Q: The target is the Immunity protein 63 domain-containing protein from Acinetobacter.

Target sequence: MANSLELESLVNKLISTYLLKGIQPDDLATALFEEEYEEFIITKNRTTDVLVVKLSFFEINDEDISTLHKFRYTYEMSTKTLIKIEQSIGAGKFKIQWDRSIVIQELMSSIGNLISPEDFKKMYLDNLPKDVSSKLYLVA

Starting minibinder: QRLLNLALFMEENEEELFDYYVETFAGGGNGESSKMLKKIATKAFRKENKEVVEELYEEAEEEAAQ

Modelled complex:
């Protein structure tokens, strides 16, 4: 039998990833006058239904050195849903730090290693709205 | 009913949902977190979580009234 605390944590993350759209461009923009962004750029592509927020700022690391942090937040415009976060630090390349589809796939796989589809349905899916639960199934 | 169960679930697990949200959106969770983004993500979570829970309760109330 799987560790119930580990299972609960994975399920909470899965549900959170489906239900919460994530940090929004207007949330990020509230800091324009209070925080020292070096750049804050919004780009829309209506053909691909994508909105990208690029922002950057300096932050002092553990060695008391100021480094430039760059972030790219990618959204699906029609749903206002955050899809991907990319980060570059200093001269580093952008690396994916979070991707909604990948995280969901990994969470569902991890849950599937801990609990059977029947038990997952009984313990969790049966307590969720059908439009949410129909999107949450285990890949075995 | 399922809508009420989900709203209660989110309220009962709010602290863990908060931790996941802030860790995820304040730096991608890979060890290079941002103090500035943590502050922003904290406010964003409280706003979105409240809205989602309120919508779930409203939808449940509408279903019960039918």
């Amino acid at each position: 039998m799987a560790n119930s605390l580990e299972l609960e944590s994975l399920v909470n993350k899965l549900i959170s990833t489906y239900l919460l759209k994530g940090i929004q461009p207007d949330d990020l923009a509230t800091a324009l006058f209070e925080e020292e962004y070096e750049e804050f750029i919004i780009t829309k592509n209506r053909t691909t239904d994508v909105l990208v927020v690029k922002l950057s700022f300096f932050e002092i690391n553990d060695e008391d050195i100021s480094t430039l942090h760059k972030f790219r937040y990618t959204y699906e415009m029609s749903t206002k849903t955050l899809i991907k976060i990319e980060q570059s630090i200093g001269a580093g390349k952008f690396k994916i730090q979070w991707d909604r589809s990948i995280v969901i796939q990994e969470l569902m796989s991890s849950i599937g290693n801990l609990i059977s589809p029947e038990d997952f349905k009984k313990m969790y899916l049966d307590n969720l709205p059908k439009d949410v639960s129909s999107k949450l199934y285990l890949v075995a | 009913q399922r809508l009420l169960n989900l709203a209660l679930f989110m309220e009962e697990n709010e602290e863990e949902l908060f931790d996941y949200y802030v860790e995820t959106f304040a730096g991608g969770g890979n060890g290079e977190s941002s103090k500035m983004l943590k502050k922003i993500a904290t406010k964003a979570f409280r706003k979105e979580n409240k809205e989602v829970v309120e919508e779930l309760y409203e939808e449940a109330e509408e279903e019960a009234a039918q």

All structures and outcomes here come from computation, not experiment.

The first step is F to Q at position 25, in the binder's first helix, where the ring rests against the target's G22, I23, L82, I85 and W98. Is the prediction a gain, loss or wash?

A: A gain, so this becomes the current lead. Q25 gives up most of that packing but stays against the target's I23 and hydrogen-bonds to its backbone. Satisfying that polar group probably outweighs the lost hydrophobic contact.

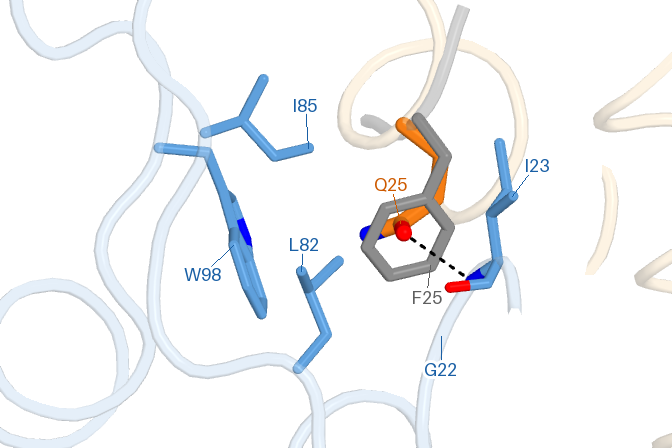
F to Q at position 25, old side chain gray and new orange, with the target's G22, I23 and W98 in blue. These views use one predicted model apiece and draw its polar contacts as dashes; the text counts only contacts that most of the models share.

Q: Next come R to L at position 2, E to K at 16 and K to R at 35. R2 touches the target's N127 and L128, E16 hydrogen-bonds to its S9 and N12, and K35's backbone bonds to its E59. Any predicted binding penalty?

A: None, and no bonus either, so the lead stands. L2 meets the target's P129, K16 loses steady contact, and R35 adds a salt bridge to the target's D62. Gains and losses may cancel.

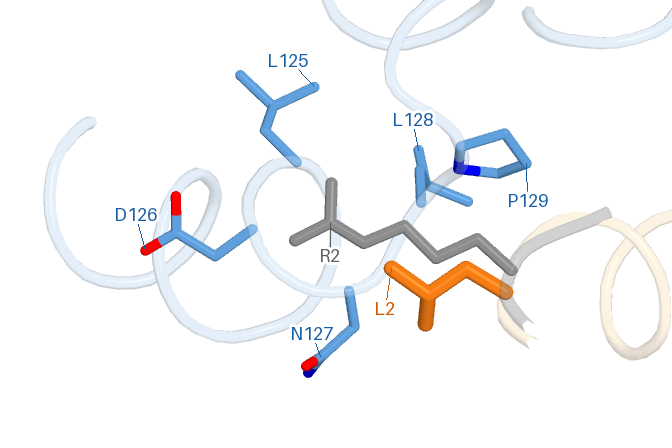
R to L at position 2, near the target's N127, L128 and P129.

Q: Take N to G at position 5 and L to T at 6. N5 grazes the target's N127, while L6 nestles among its I15, L19, L128 and P129. Does predicted binding rise?

A: No, it stays flat. G5 has no steady contact, and T6 keeps only the target's P129 while hydrogen-bonding to the backbone of its N127. That bond may offset the lost packing.

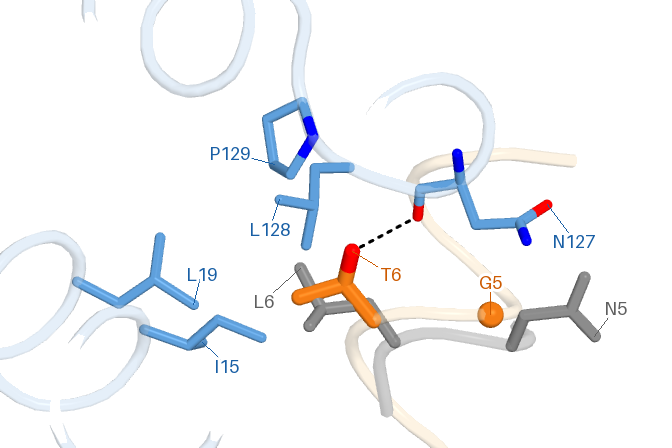
L to T at position 6 and N to G at 5, beside the target's L19, N127 and P129.

Q: How would you describe the impact of Q to V at position 25, replacing the amide that bonds to the target's I23 backbone?

A: Strongly negative, by prediction. V25 still touches I23 but cannot make that bond. Its own backbone bond to the target's Y73 goes too, as do the binder loop's bonds to the target's Q97. Valine seems to offer neither glutamine's polar tip nor phenylalanine's broad packing.

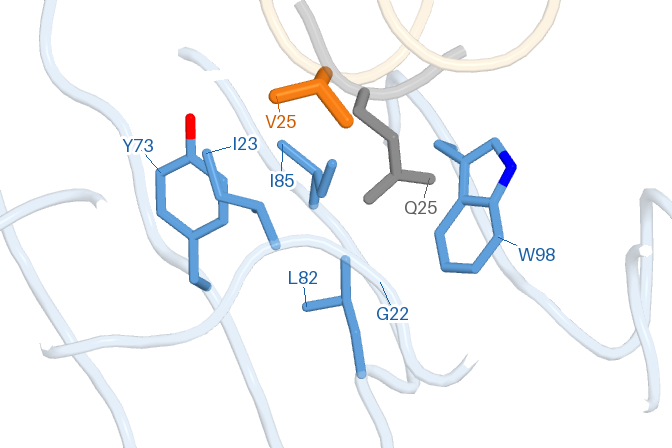
Q to V at position 25, with the target's I23, Y73 and W98.

Q: Now Y to W at position 20 and, in the second helix, E to L at 48. Y20 leans on the target's K13, and E48 lies against its L20 and K21, hydrogen-bonding to the backbone of K21 and G22. Label the predicted binding: gain, loss or neutral.

A: Loss. W20 keeps its contact, but L48 touches only the target's G22, and the binder's Y21 loses its bond to the target's I23. The missing carboxylate is a plausible cause, though the mutations aren't separated.

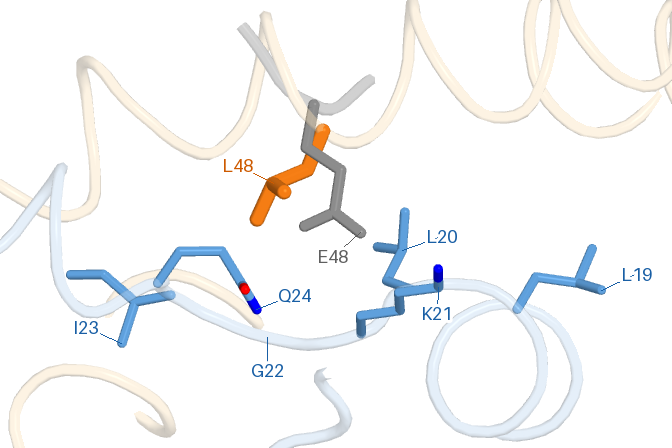
E to L at position 48, by the target's L20, K21 and G22.

Q: Quick check on E to D at position 16, I to V at 40 and E to F at 48. E16 bonds to the target's S9 and N12, I40 touches its I23 and D27, and E48 holds its K21 and G22 backbone. Gain, loss or wash?

A: A predicted loss. D16 has no steady partner, V40 shifts to the target's L28, and F48 touches only its L20. Losing hydrogen bonds at two sites may be the cost.

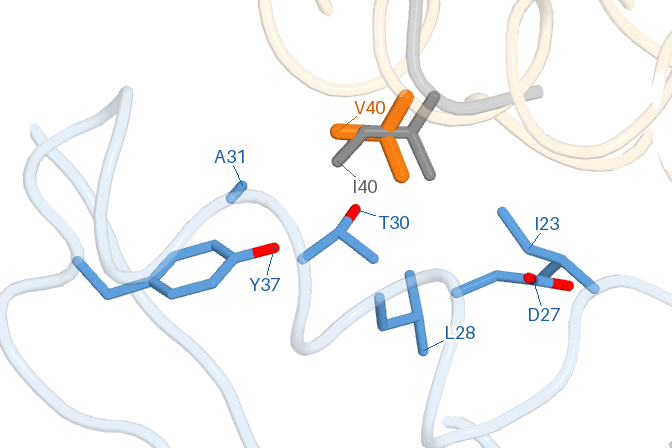
I to V at position 40, near the target's I23, D27 and L28.

Q: In the binder's loop, S34 touches the target's F57 and hydrogen-bonds to its E59. Any penalty from S to H at position 34?

A: None is predicted, nor any bonus. H34 keeps those contacts, reaches the target's H69 and F71, and bonds to its Q87. However, the loop loses backbone bonds to the target's Q87 and Q97, so the larger ring probably just trades contacts.

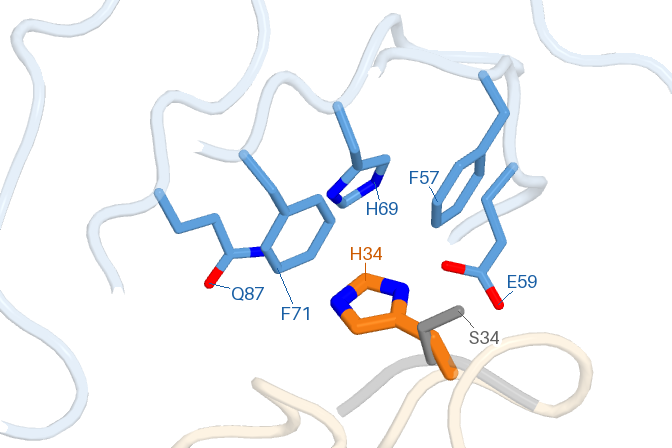
S to H at position 34, among the target's F57, E59, F71 and Q87.

Q: The binder's N30 makes a backbone hydrogen bond to the target's Q97. Does binding rise after N to D at position 30?

A: No, the prediction stays flat. D30 only brushes Q97, which suggests that this one bond contributes little.

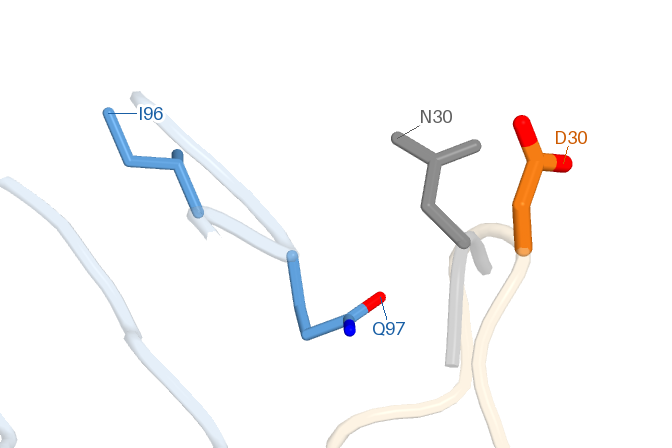
N to D at position 30, beside the target's I96 and Q97.

Q: Consider L to I at position 6, N to Y at 13 and A to I at 26. L6 sits among the target's I15, L19, L128 and P129, N13 bonds to its N12, and A26 skims its F71. What is the impact?

A: Most likely negative, the modelling says. I6 retains only the target's I15, Y13 loses steady contact, and I26 adds only glancing ones. The first helix seems to fit less snugly, but no single mutation can be blamed.

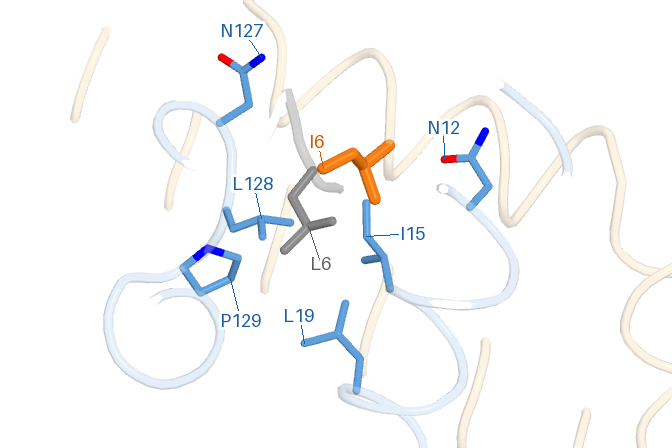
L to I at position 6, with the target's I15, L19, L128 and P129.

Q: Label E to W at position 32 with E to Y at 48. E32 touches the target's H69 and I89 and makes a backbone bond to its Q87, while E48 bonds to its K21 and G22. Gain, loss or neutral?

A: A large predicted loss. W32 lies against the target's E59, H69 and F71 without the Q87 bond, and Y48 hardly reaches the target. Aromatic bulk apparently cannot replace the hydrogen bonds at both sites.

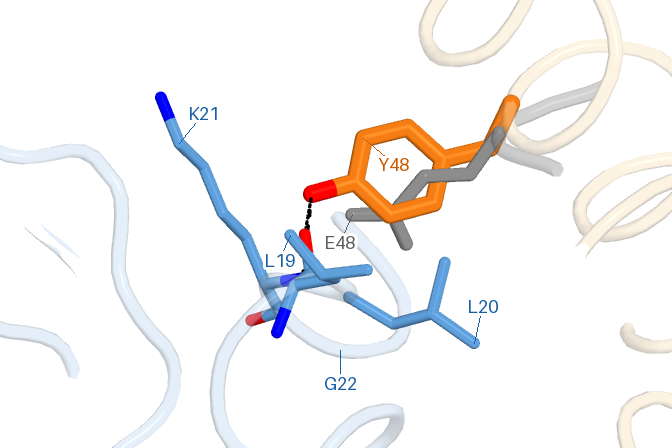
E to Y at position 48, near the target's L20, K21 and G22.

Q: Quick check on L to Y at position 3 and E to D at 48. L3 rests on the target's P129, and E48 bonds to its K21 and G22 backbone. Gain, loss or wash?

A: A predicted gain, and both mutations join the current lead. Y3 stays on P129 and adds a hydrogen bond to the target's D131, while the shorter D48 preserves glutamate's contacts. The new bond may help, though either mutation could be responsible.

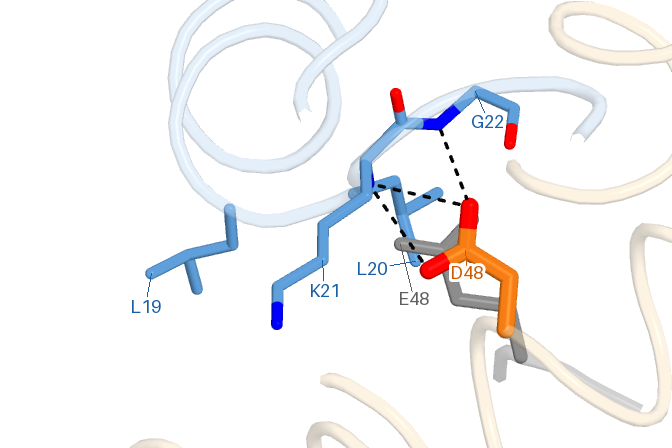
E to D at position 48, against the target's L20, K21 and G22.

Q: Then Y to R at position 20, E to D at 32 and A to F at 44. Y20 touches the target's K13, E32 its Q87 and I89, and A44 its I23 and D27. Any binding penalty?

A: Yes, a predicted penalty. R20 gains hydrogen bonds to the target's S16 and T17, but D32 only grazes its Q87, and F44 exchanges its I23 for T30. The binder's E16 also loses its bonds. Together, the losses presumably outweigh the additions.

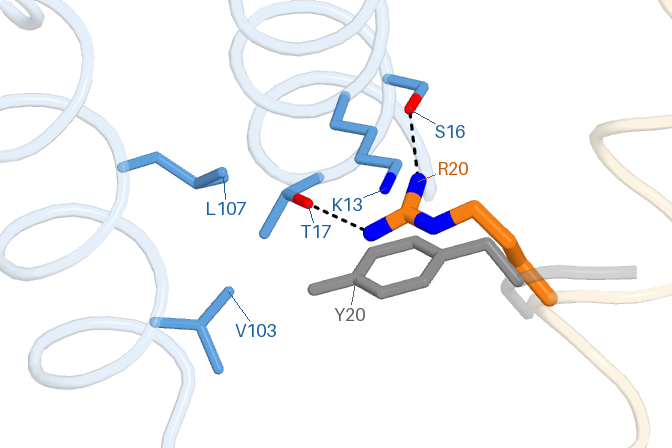
Y to R at position 20, by the target's K13, S16 and T17.

Q: The binder's T24 sits against the target's W98. Does binding rise after T to Y at position 24?

A: No, it is predicted to fall. Y24 still touches W98, and the contacts don't explain the drop.

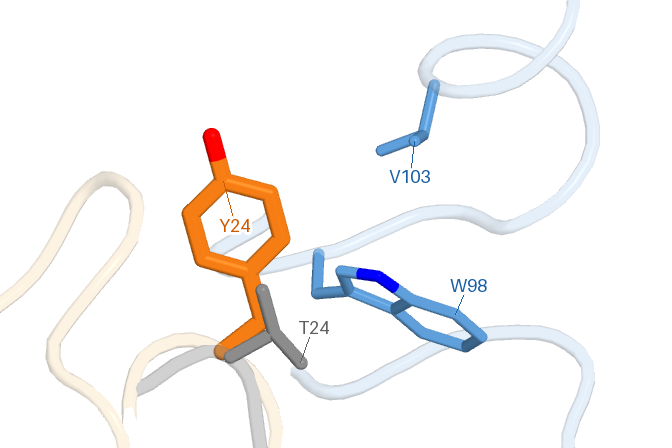
T to Y at position 24, next to the target's W98 and V103.

Q: How would you describe Y to S at position 20, N to Y at 30 and E to D at 32? Y20 touches the target's K13, N30 now just skims its Q97, and E32 engages its Q87 and I89.

A: Negative for predicted binding, most likely. S20 scarcely reaches K13, and neither Y30 nor D32 holds a steady contact. The shorter side chains may leave gaps that nothing fills.

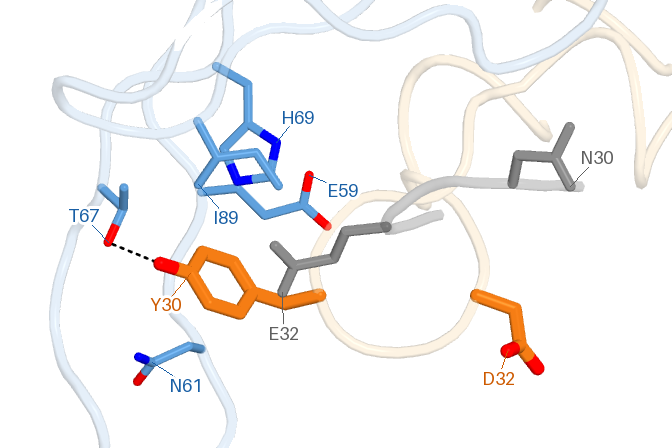
N to Y at position 30 and E to D at 32, with the old binder overlaid on the new pose near the target's E59, H69 and I89.

Q: Label E to K at position 32, M to A at 36 and K to R at 39. E32 engages the target's Q87 and I89, M36 covers its E35, Y37 and F57, and K39 forms a salt bridge with its E35. Gain, loss or neutral?

A: Neutral in the prediction, so the lead stays. K32 and R39 keep their predecessors' contacts, while A36 touches only the target's E35. Position 32 evidently tolerates a charge reversal here, perhaps because its hydrogen bond uses the backbone.

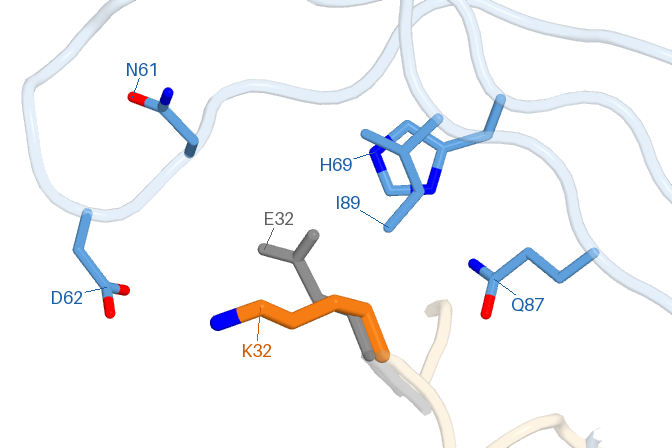
E to K at position 32, near the target's H69, Q87 and I89.

Q: Quick check on E to F at position 32, K to Y at 35 and K to Y at 47. E32 and K35 make backbone bonds to the target's Q87 and E59, respectively, and K47 pairs with its D26 and D27. Gain, loss or wash?

A: A predicted loss. F32 moves onto the target's F57 and F71, and neither tyrosine finds a steady partner. The lost bonds and salt bridges probably matter, as an uncharged ring is a poor match for two aspartates.

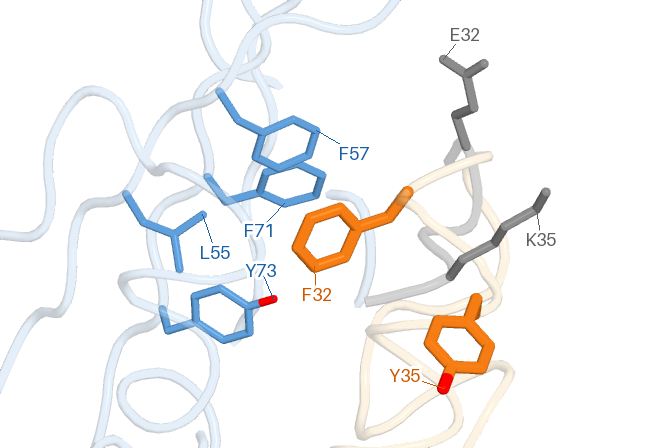
E to F at position 32 and K to Y at 35, with the old binder overlaid on the new pose near the target's F57, F71 and Y73.

Q: Any penalty from N to D at position 30 with F to A at 45? N30 brushes the target's Q97, and F45 rests on its L20.

A: No predicted penalty, and no bonus. Both positions lose steady contact, while the binder's E55 gains a salt bridge to the target's K21. That may compensate, or the old contacts may be minor.

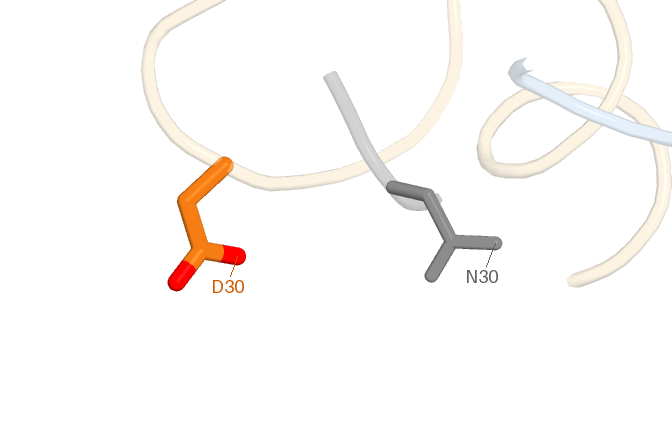
N to D at position 30, with the old binder overlaid on the new pose and no target residue close enough to draw.

Q: Take F to M at position 9, S to P at 33 and N to F at 49. F9 touches the target's N12 and I15, S33 grazes its E59, and N49 grazes its L20. Does binding rise?

A: Yes, it is predicted to rise, and all three enter the current lead. M9 keeps only I15, while P33 and F49 remain marginal. The binder's N30 and M36 gain backbone bonds to the target's Q97 and E59, respectively. Proline may steady the loop, but its effect isn't isolated.

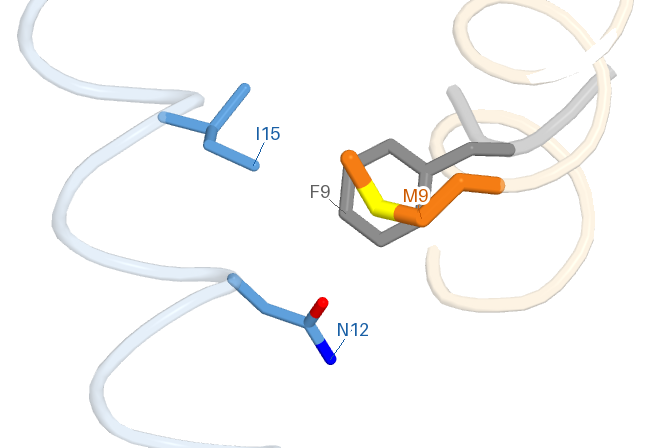
F to M at position 9, beside the target's N12 and I15.

Q: What is the impact of E to H at position 32, A to I at 41 and A to N at 44? E32 engages the target's Q87 and I89, both alanines touch its I23, and A44 also meets its D27.

A: Negative, by prediction. Those contacts survive, H32 adds the target's H69, and N44 bonds to the backbone of its G22 and Q24. Yet the binder's Q25 loses its packing against the target's I23 and its bond to Y73, and the loop's N30 lets go of the target's Q97. Larger side chains may crowd the area around I23.

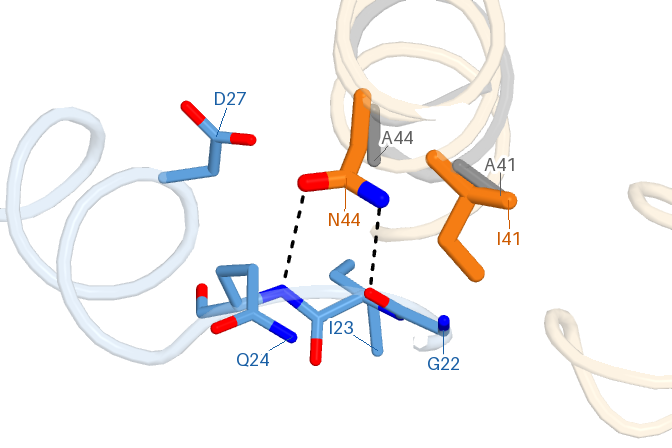
A to N at position 44 and A to I at 41, around the target's G22, I23, Q24 and D27.

Q: Which design is best overall?

A: The one carrying Y3, M9, Q25, P33, D48 and F49. It is predicted to bind far better than the start, with a confidently modelled interface.

Final sequence: QRYLNLALMMEENEEELFDYYVETQAGGGNGEPSKMLKKIATKAFRKDFKEVVEELYEEAEEEAAQ

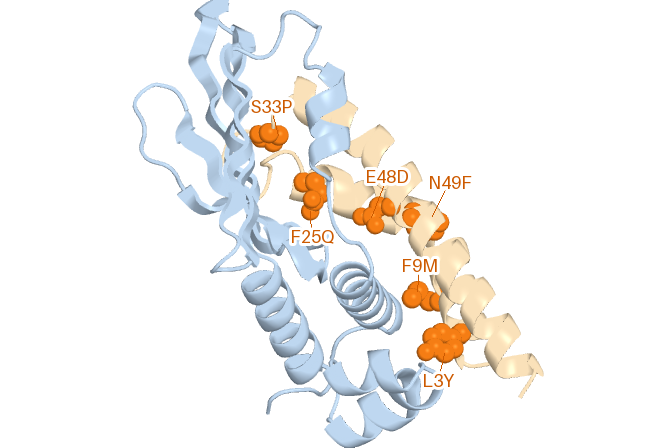
The final complex, target pale blue and binder pale orange, with side chains that differ from the start as orange spheres.

Q: What does this target want from a binder?

A: The predictions favor polar side chains that meet the target's backbone from K21 to I23: glutamine at binder position 25, the clearest single improvement, and a carboxylate at 48, alongside the binder's Y21.

The favored design also sets Y3, L6 and M9 against the target's patch of I15, L19 and P129, with Y3 reaching the target's D131. Its K47 offers a positive charge to the target's D26 and D27. Its loop makes backbone bonds to the target's Q87 and Q97, with glutamate or lysine tolerated at 32, and its L37 covers the target's F57 and F71.

The predictions argue against valine at 25 and tyrosine at 24. Less certainly, since these came in combinations, they disfavor hydrophobic or aromatic residues at 48, rings or aspartate at 32, replacing tyrosine at 20, and enlarging the alanines at 41 and 44.